Side-chain replacements in a minibinder against a Dabb family protein

The target was a Dabb family protein from Chitinophagaceae, and the sequence used may represent a single domain of it.

Target sequence: MKKTAYIFSLFASIVFANNLSAQTGSPLHLLRHIVIITFKTDSSGDSIKALDDTYTALSKSSLVKDFELGVNVSARDTALVKHVYVTTFASKDDMKGYSKNPEYARLFKLSLPIADDVTVVDYWVNK

The site combined a helical region with several beta strands and a connecting loop. The binder was a helical miniprotein of 75 residues.

Starting binder sequence: QERRPIDEDELVEALERFLEENPGIDAAEALRAALALVRRYPGGIPIGAPSPGSPESEELEAQIEEEARRAREAQ

This is the structural model for those sequences.
Amino acid sequence: MKKTAYIFSLFASIVFANNLSAQTGSPLHLLRHIVIITFKTDSSGDSIKALDDTYTALSKSSLVKDFELGVNVSARDTALVKHVYVTTFASKDDMKGYSKNPEYARLFKLSLPIADDVTVVDYWVNK
Amino acid sequence: QERRPIDEDELVEALERFLEENPGIDAAEALRAALALVRRYPGGIPIGAPSPGSPESEELEAQIEEEARRAREAQ
Repeated sequence: MKKTAYIFSLFASIVFANNLSAQTGSPLHLLRHIVIITFKTDSSGDSIKALDDTYTALSKSSLVKDFELGVNVSARDTALVKHVYVTTFASKDDMKGYSKNPEYARLFKLSLPIADDVTVVDYWVNK
Repeated sequence: QERRPIDEDELVEALERFLEENPGIDAAEALRAALALVRRYPGGIPIGAPSPGSPESEELEAQIEEEARRAREAQ
């Protein structure tokens, strides 16, 4: 019990340090949420597929305007498996609601053992 | 003093609890934070407080109090 409290506190510090700025959005703009995961070299194809399938299932949410899954084909990264998950929302509130989906913990649970690195990019686009 | 690698099961448990208590945190952000935590402590994290009354427990408490005092004085 104490071990998880220490980990919880350290994790909270990192998460809250990264969420300092308030974003403003226009009602005429879409929010594009990009997740790029570089997988460990020893990750199984079945584990990566399970993650991909979970992202695809989450994309069926009514809060998701569009979803695209890409597999990196860049010659520079041929030794590393890298997937790109692009999810589009109408608003920050919709993205927050999407994150409350019951499958949320499944994404984290599936990705933690197989991820070597992750990049997250959010930006506003004109419709 | 004593350190151990972050146990994957403990990490998952702590982070699942955090996400339950903070709905709306994105899974990818949680993953990024988890990876950052592991990289920040490559030799492992301090394992819990030592037994109450032990020298290690007293040293840890003193360090925490000193850091708190410095933070108050820096304001």

On the target, the helical part of the site included M95, S99, Y104, F108, K109, S111 and L112. The loop carried P113 and A115, and the strands contributed D116, D117, V118 and V120, among others. All structures and binding outcomes described here were computed, and experiments might show something different. Each candidate was made from the running best, initially the starting design, and compared with it.

1. R39K, in the binder's second helix, left predicted binding about the same. The replacement exchanged one positive side chain for another, and neither version could be placed reliably on the target, so there were no contacts to compare. The starting design remained the running best.

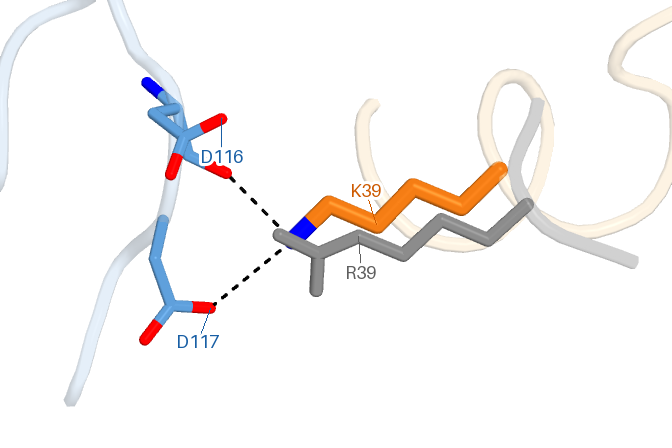
R39K is shown with the old side chain in gray, the new one in orange, and target D116 and D117 in blue. Throughout, dashed lines are the polar contacts of just the one model drawn; the discussion ignores those that don't recur across predictions.

2. E8Y, A27M and A49M together made no appreciable difference to predicted binding. Greater hydrophobic bulk in the first helix, the second helix and a loop still gave no well-defined complex. None of the replacements was kept.

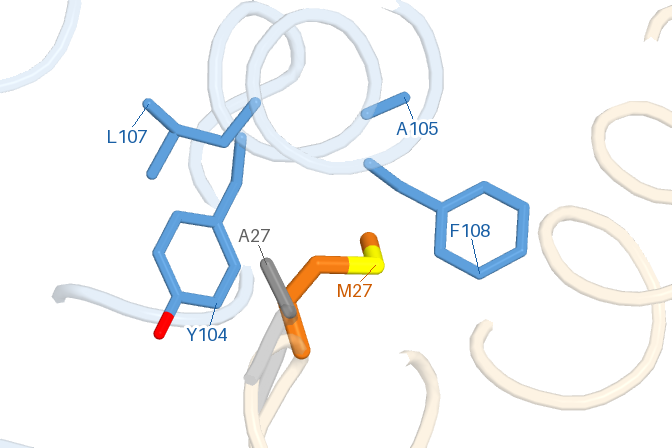
A27M is shown with target Y104, A105, L107 and F108.

3. L35V, in the second helix, was predicted to improve binding. The binder now took up a definite position, with V35 against target A115, D117 and V118. Valine is hydrophobic like leucine but shorter, so it probably let the helix sit closer to the target strand. This candidate became the running best.

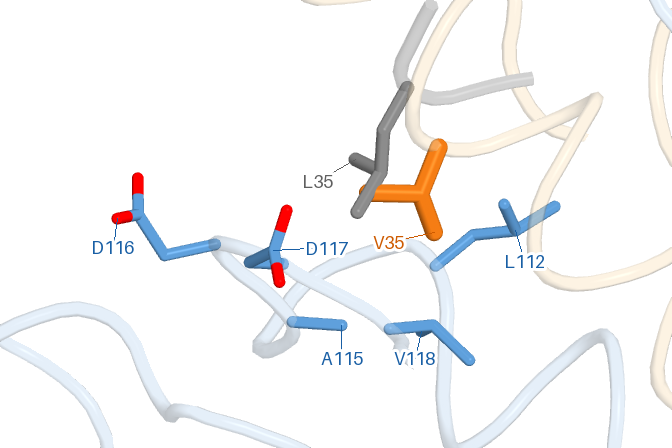
L35V is shown with target L112, A115, D116, D117 and V118.

4. L37R gave a far poorer predicted binder. L37, in the second helix, had rested against target L10 and I14, whereas the arginine variant had no reliable placement. A charged group was probably ill suited to those nonpolar neighbors, and leucine was retained.

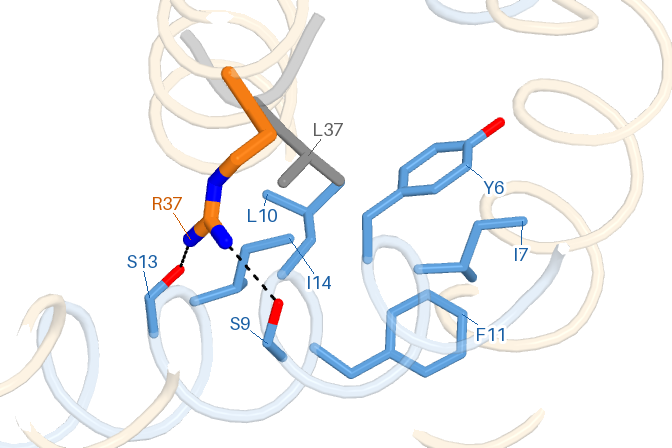
L37R is shown with a target segment that includes L10, F11 and I14.

5. L15I, R39K and G48S together were predicted to improve binding. In the first helix, I15 kept leucine's contacts with target F11 and F108. K39 preserved a hydrogen bond to the backbone of target D116, while its salt bridge moved from target D117 to D116. Loop position 48 made no lasting contact before or after. Elsewhere, binder D9 gained a salt bridge with target K109, and binder I25 and L37 met target V15 and F11, respectively. Binder E16 lost its packing against target A105, and binder D26 its hydrogen bond to target S99. The new charge pairings may have helped, but no single replacement could be credited. All three were carried forward.

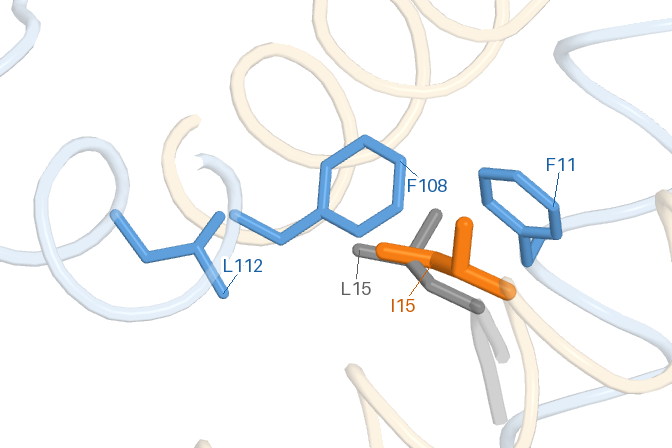
L15I is shown with target F11, F108 and L112.

6. E8R, R32E and A33E were predicted to impair binding severely. Binder E8 had touched target L112 and P113, binder R32 had lain against target N18 and V118, and binder A33 against target F11, I14 and V15. Afterward, no dependable complex emerged. Placing a charge among the nonpolar neighbors of position 33 was one plausible cause, although either charge reversal could have contributed. The set was discarded.

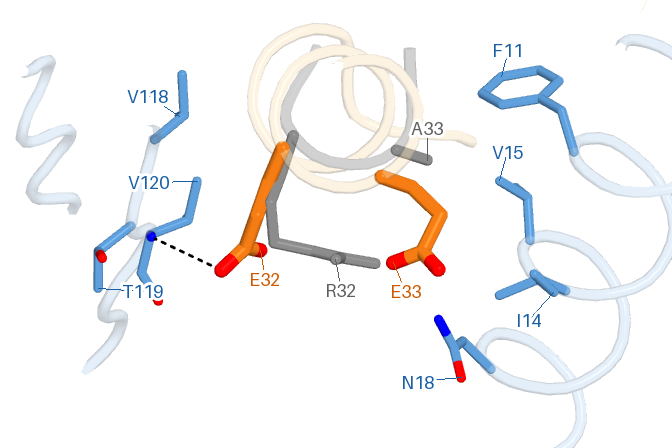
R32E and A33E are shown with target residues including F11, I14, V15, N18 and V118.

7. With E8M and R17Q, predicted binding was essentially unchanged. M8 still touched target L112 but no longer P113, and Q17 lay against target F8 as arginine had. Neither charge in the first helix appeared essential, and the running best stood.

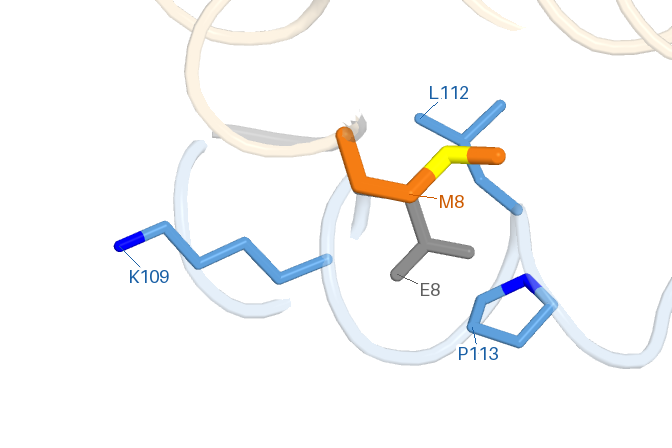
E8M is shown with target K109, L112 and P113.

8. E8D and E16L produced a better predicted binder. The shorter D8 kept contact with target L112 and gave up P113. Where E16 had only grazed target A105, L16 settled against both A105 and F108. Added hydrophobic contact with the aromatic ring was the likelier explanation, though the replacements were not tested separately. Both entered the running best.

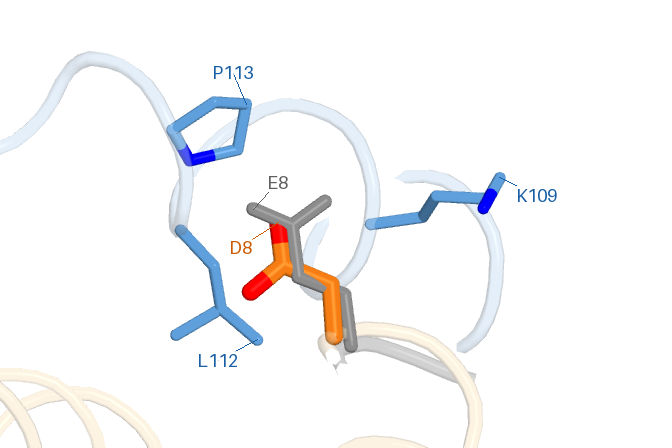
E8D is shown with target K109, L112 and P113.

9. The combination of E13R, E56A and Q63M was predicted to improve binding. Position 13 in the first helix and position 56 in the third made no persistent target contact in either form, and M63, also in the third, lost glutamine's glancing contact with target S13. The binder shifted, bringing its I15 against target L112 and taking its D8 away. Binder R4 also moved away from target K3, separating two positive charges. This rearrangement may have helped, but the replaced residues' own contacts did not explain the gain. All three replacements were kept.

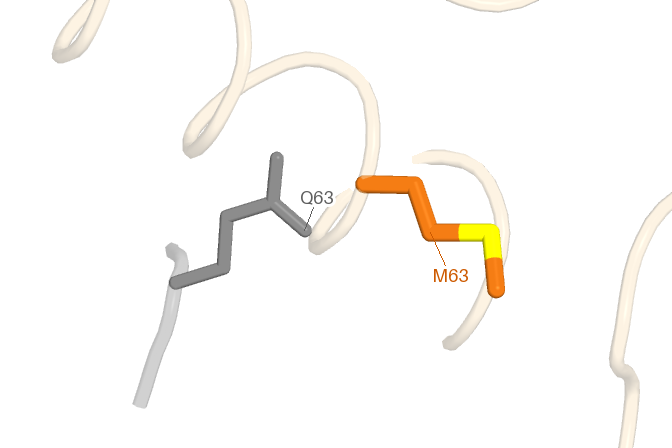
Q63M is shown with the old binder laid onto the new pose and no target residue near enough to draw.

10. L11R, in the first helix, was predicted to impair binding. Like leucine, R11 lay against target L112, and it added a hydrogen bond to that residue's backbone. Binder L31 also reached target L112, while the salt bridge from binder K39 switched from target D116 to D117. The added contacts perhaps failed to repay the cost of holding a charge against a nonpolar side chain. Leucine stayed.

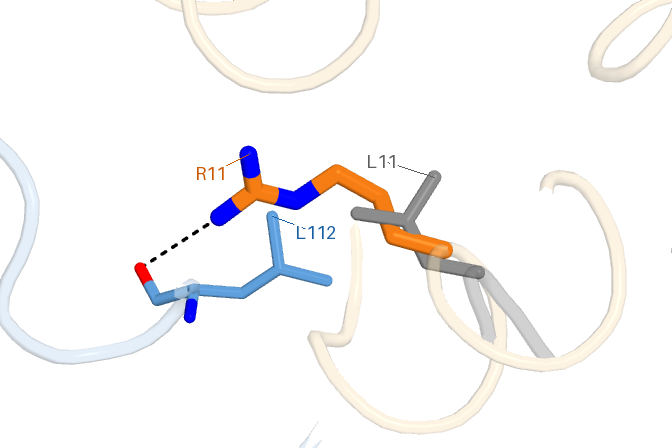
L11R is shown with target L112.

11. I15K, R32Q and V35A made a much poorer predicted binder, and were dropped. Binder I15 had covered target F108 and L112, binder R32 had touched target V118, and binder V35 had met target A115 and V118. The candidate could no longer be positioned with confidence. Lysine brought charge to a hydrophobic patch and alanine removed packing surface, either of which might have mattered, while the part played by glutamine was unresolved.

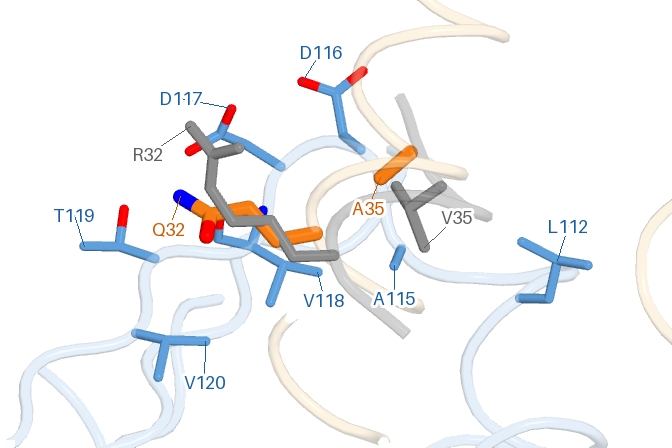
R32Q and V35A are shown with target residues including A115, D117, V118 and V120.

12. R32E, V35L and K39R were predicted to impair binding greatly. Positions 32 and 35 kept their packing partners, and R39 still bonded to the backbone of target D116, although its salt bridge moved to target D117. Binder L31 traded target S111 for L112. These modest changes did not readily explain so large a loss. The return to leucine was suspect in light of candidate 3, and E32 may have been unfavorable near an acidic strand. The running best was unchanged.

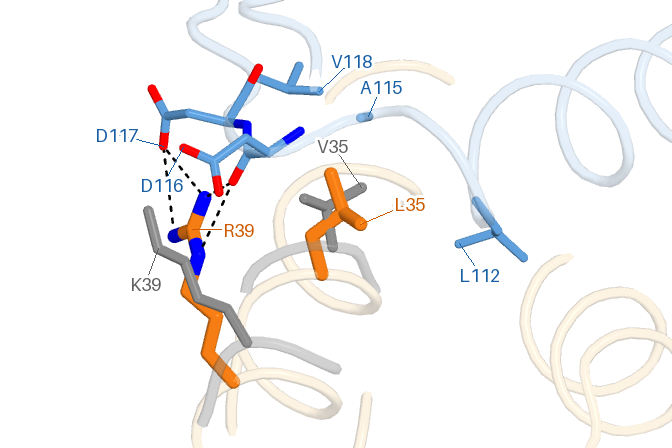
V35L and K39R are shown with target L112, A115, D116, D117 and V118.

13. L31I, in the second helix, yielded a far poorer predicted binder. L31 had spanned target F108, S111 and V118, linking the helical and strand parts of the site, whereas I31 reached only F108. Binder D26 also lost contact with target M95. Because the two side chains are isomers, the result pointed to shape: isoleucine branches nearer the backbone and apparently could not fill the same space. Leucine was retained.

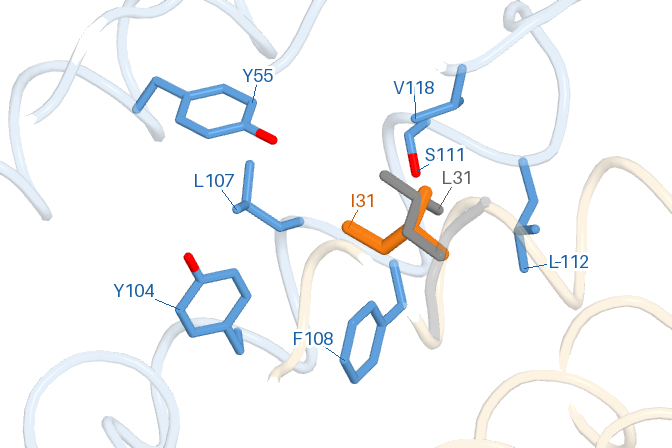
L31I is shown with target residues including F108, S111, L112 and V118.

14. Together, L19V, L31F and K39M were predicted to impair binding sharply. Binder L19, in the first helix, had joined L31 against target F108, and binder K39 had paired with target D116. The candidate had no convincing placement and was set aside. Valine's shorter reach, phenylalanine's bulk and methionine's lack of charge were all possible causes.

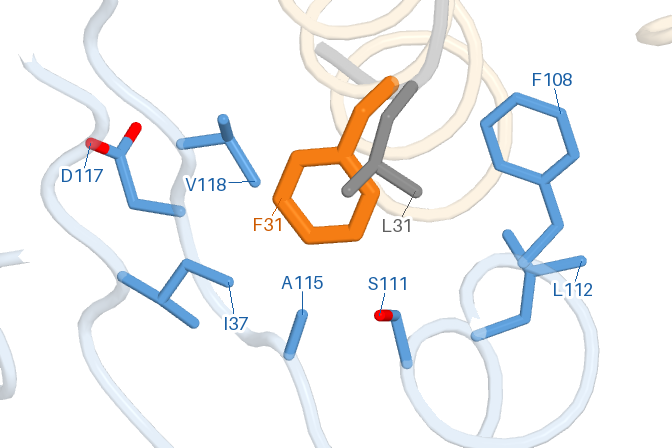
L31F is shown with the variant laid onto the earlier design's pose, among target residues including I37, F108, S111 and V118.

15. P55R had no evident effect on predicted binding. Neither side chain at this loop position made sustained contact with the target, which probably explained why so large a chemical change was tolerated. It was not adopted.

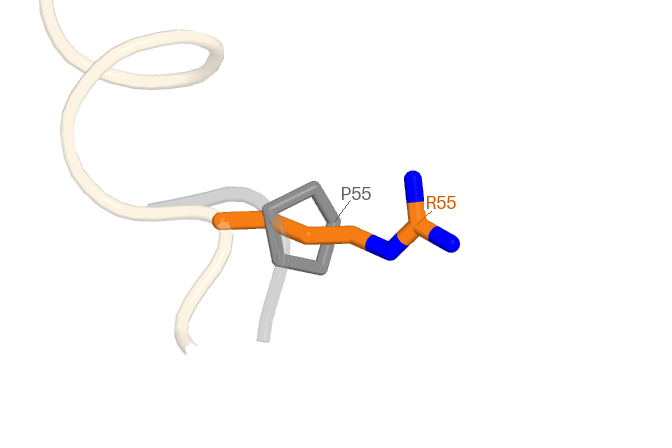
P55R is shown with no target residue near enough to draw.

16. V12L, I15V and A27G gave about as good a predicted binder as the running best. L12 kept valine's contacts with target F108 and K109, while binder V15 held target F108 but lost L112. G27 preserved the backbone hydrogen bond to target S99 but lost alanine's packing against S99, Y104 and F108. Binder A28 gained a backbone hydrogen bond to target Y104, and binder A30 and L31 reached target F108 and L112, respectively. The salt bridge between binder D9 and target K109 disappeared. Gains and losses seemed to balance, and the replacements were not kept.

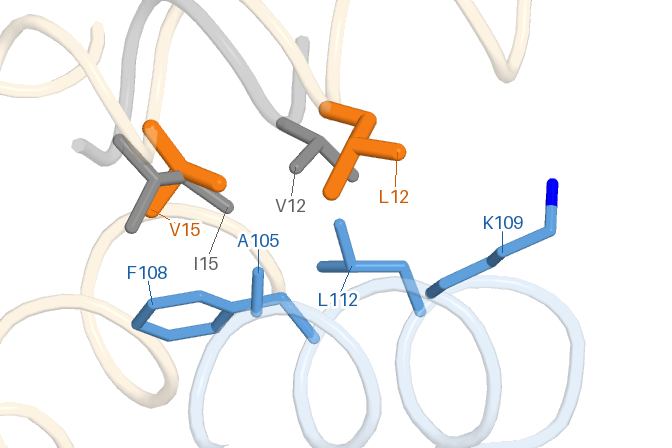
V12L and I15V are shown with target A105, F108, K109 and L112.

17. D9Q, R32V and K39N resulted in a poorer predicted binder. Q9 lost the salt bridge to target K109, while V32 still touched target V118. N39 formed hydrogen bonds with target K40 and the backbone of target A115 and D116, but could not make lysine's salt bridge. Binder I15 and D26 also lost contact with target L112 and M95, respectively. Neutral hydrogen bonds apparently did not make up for the lost charge pairs and packing, and the candidate was rejected.

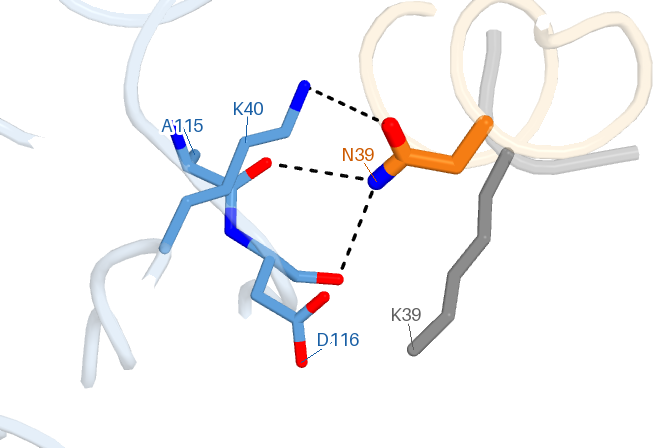
K39N is shown with target K40, A115 and D116.

18. A27V, L31D and K39D were predicted to impair binding drastically. Binder A27 had fitted against target S99, Y104 and F108, binder L31 had bridged the hydrophobic center, and binder K39 had paired with target D116. No trustworthy complex remained. D31 would probably have buried a charge, D39 faced another acid, and V27 crowded its neighbors, but these effects could not be separated. None was carried forward.

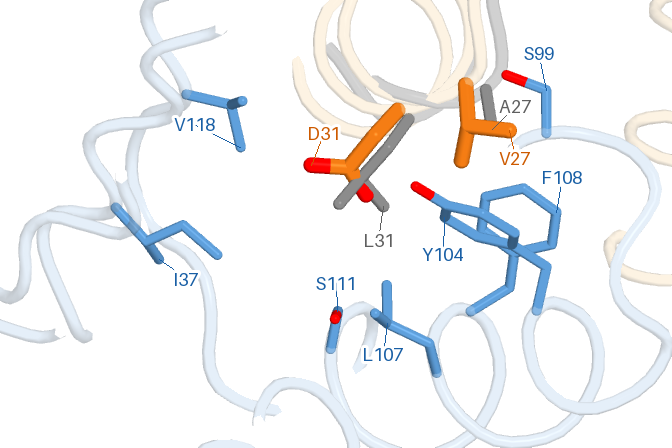
L31D and A27V are shown with the variant laid onto the earlier design's pose, among target residues including S99, Y104, F108, S111 and V118.

The best design overall was candidate 9, which carried E8D, E13R, L15I, E16L, L35V, R39K, G48S, E56A and Q63M. It was a far better predicted binder than the starting design, and its interface was modelled with confidence.

Final binder sequence: QERRPIDDDELVRAILRFLEENPGIDAAEALRAAVALVKRYPGGIPISAPSPGSPASEELEAMIEEEARRAREAQ

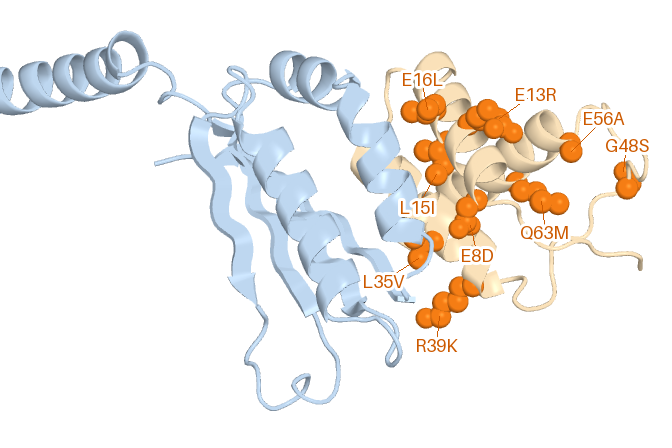
The final complex is shown with the target in pale blue, the binder in pale orange, and side chains that differ from the start as orange spheres.

The predictions favored a hydrophobic face formed by the binder's first two helices. On the first, L11, V12, I15, L16 and L19 together covered target F108 and L112, with some latitude in aliphatic size at positions 12 and 15. On the second, the clearest preferences were leucine over isoleucine at 31, reaching target F108, S111 and V118, and valine over leucine at 35, against target A115 and V118. The small binder residues A27 and A28 sat against target S99 and V120, respectively, with A27 supplying a backbone hydrogen bond, and binder R32 lay on target V118.

At the edges, the favored design paired binder D9 with target K109 and binder K39 with target D116, although the evidence for these charges came from combined replacements. The predictions disfavored charge at hydrophobic contacts, as seen directly at binder positions 11 and 37 and suggested at 15, 31 and 33. Above all, they favored a close fit at positions 31 and 35, where even an exchange between similar aliphatic side chains changed the outcome.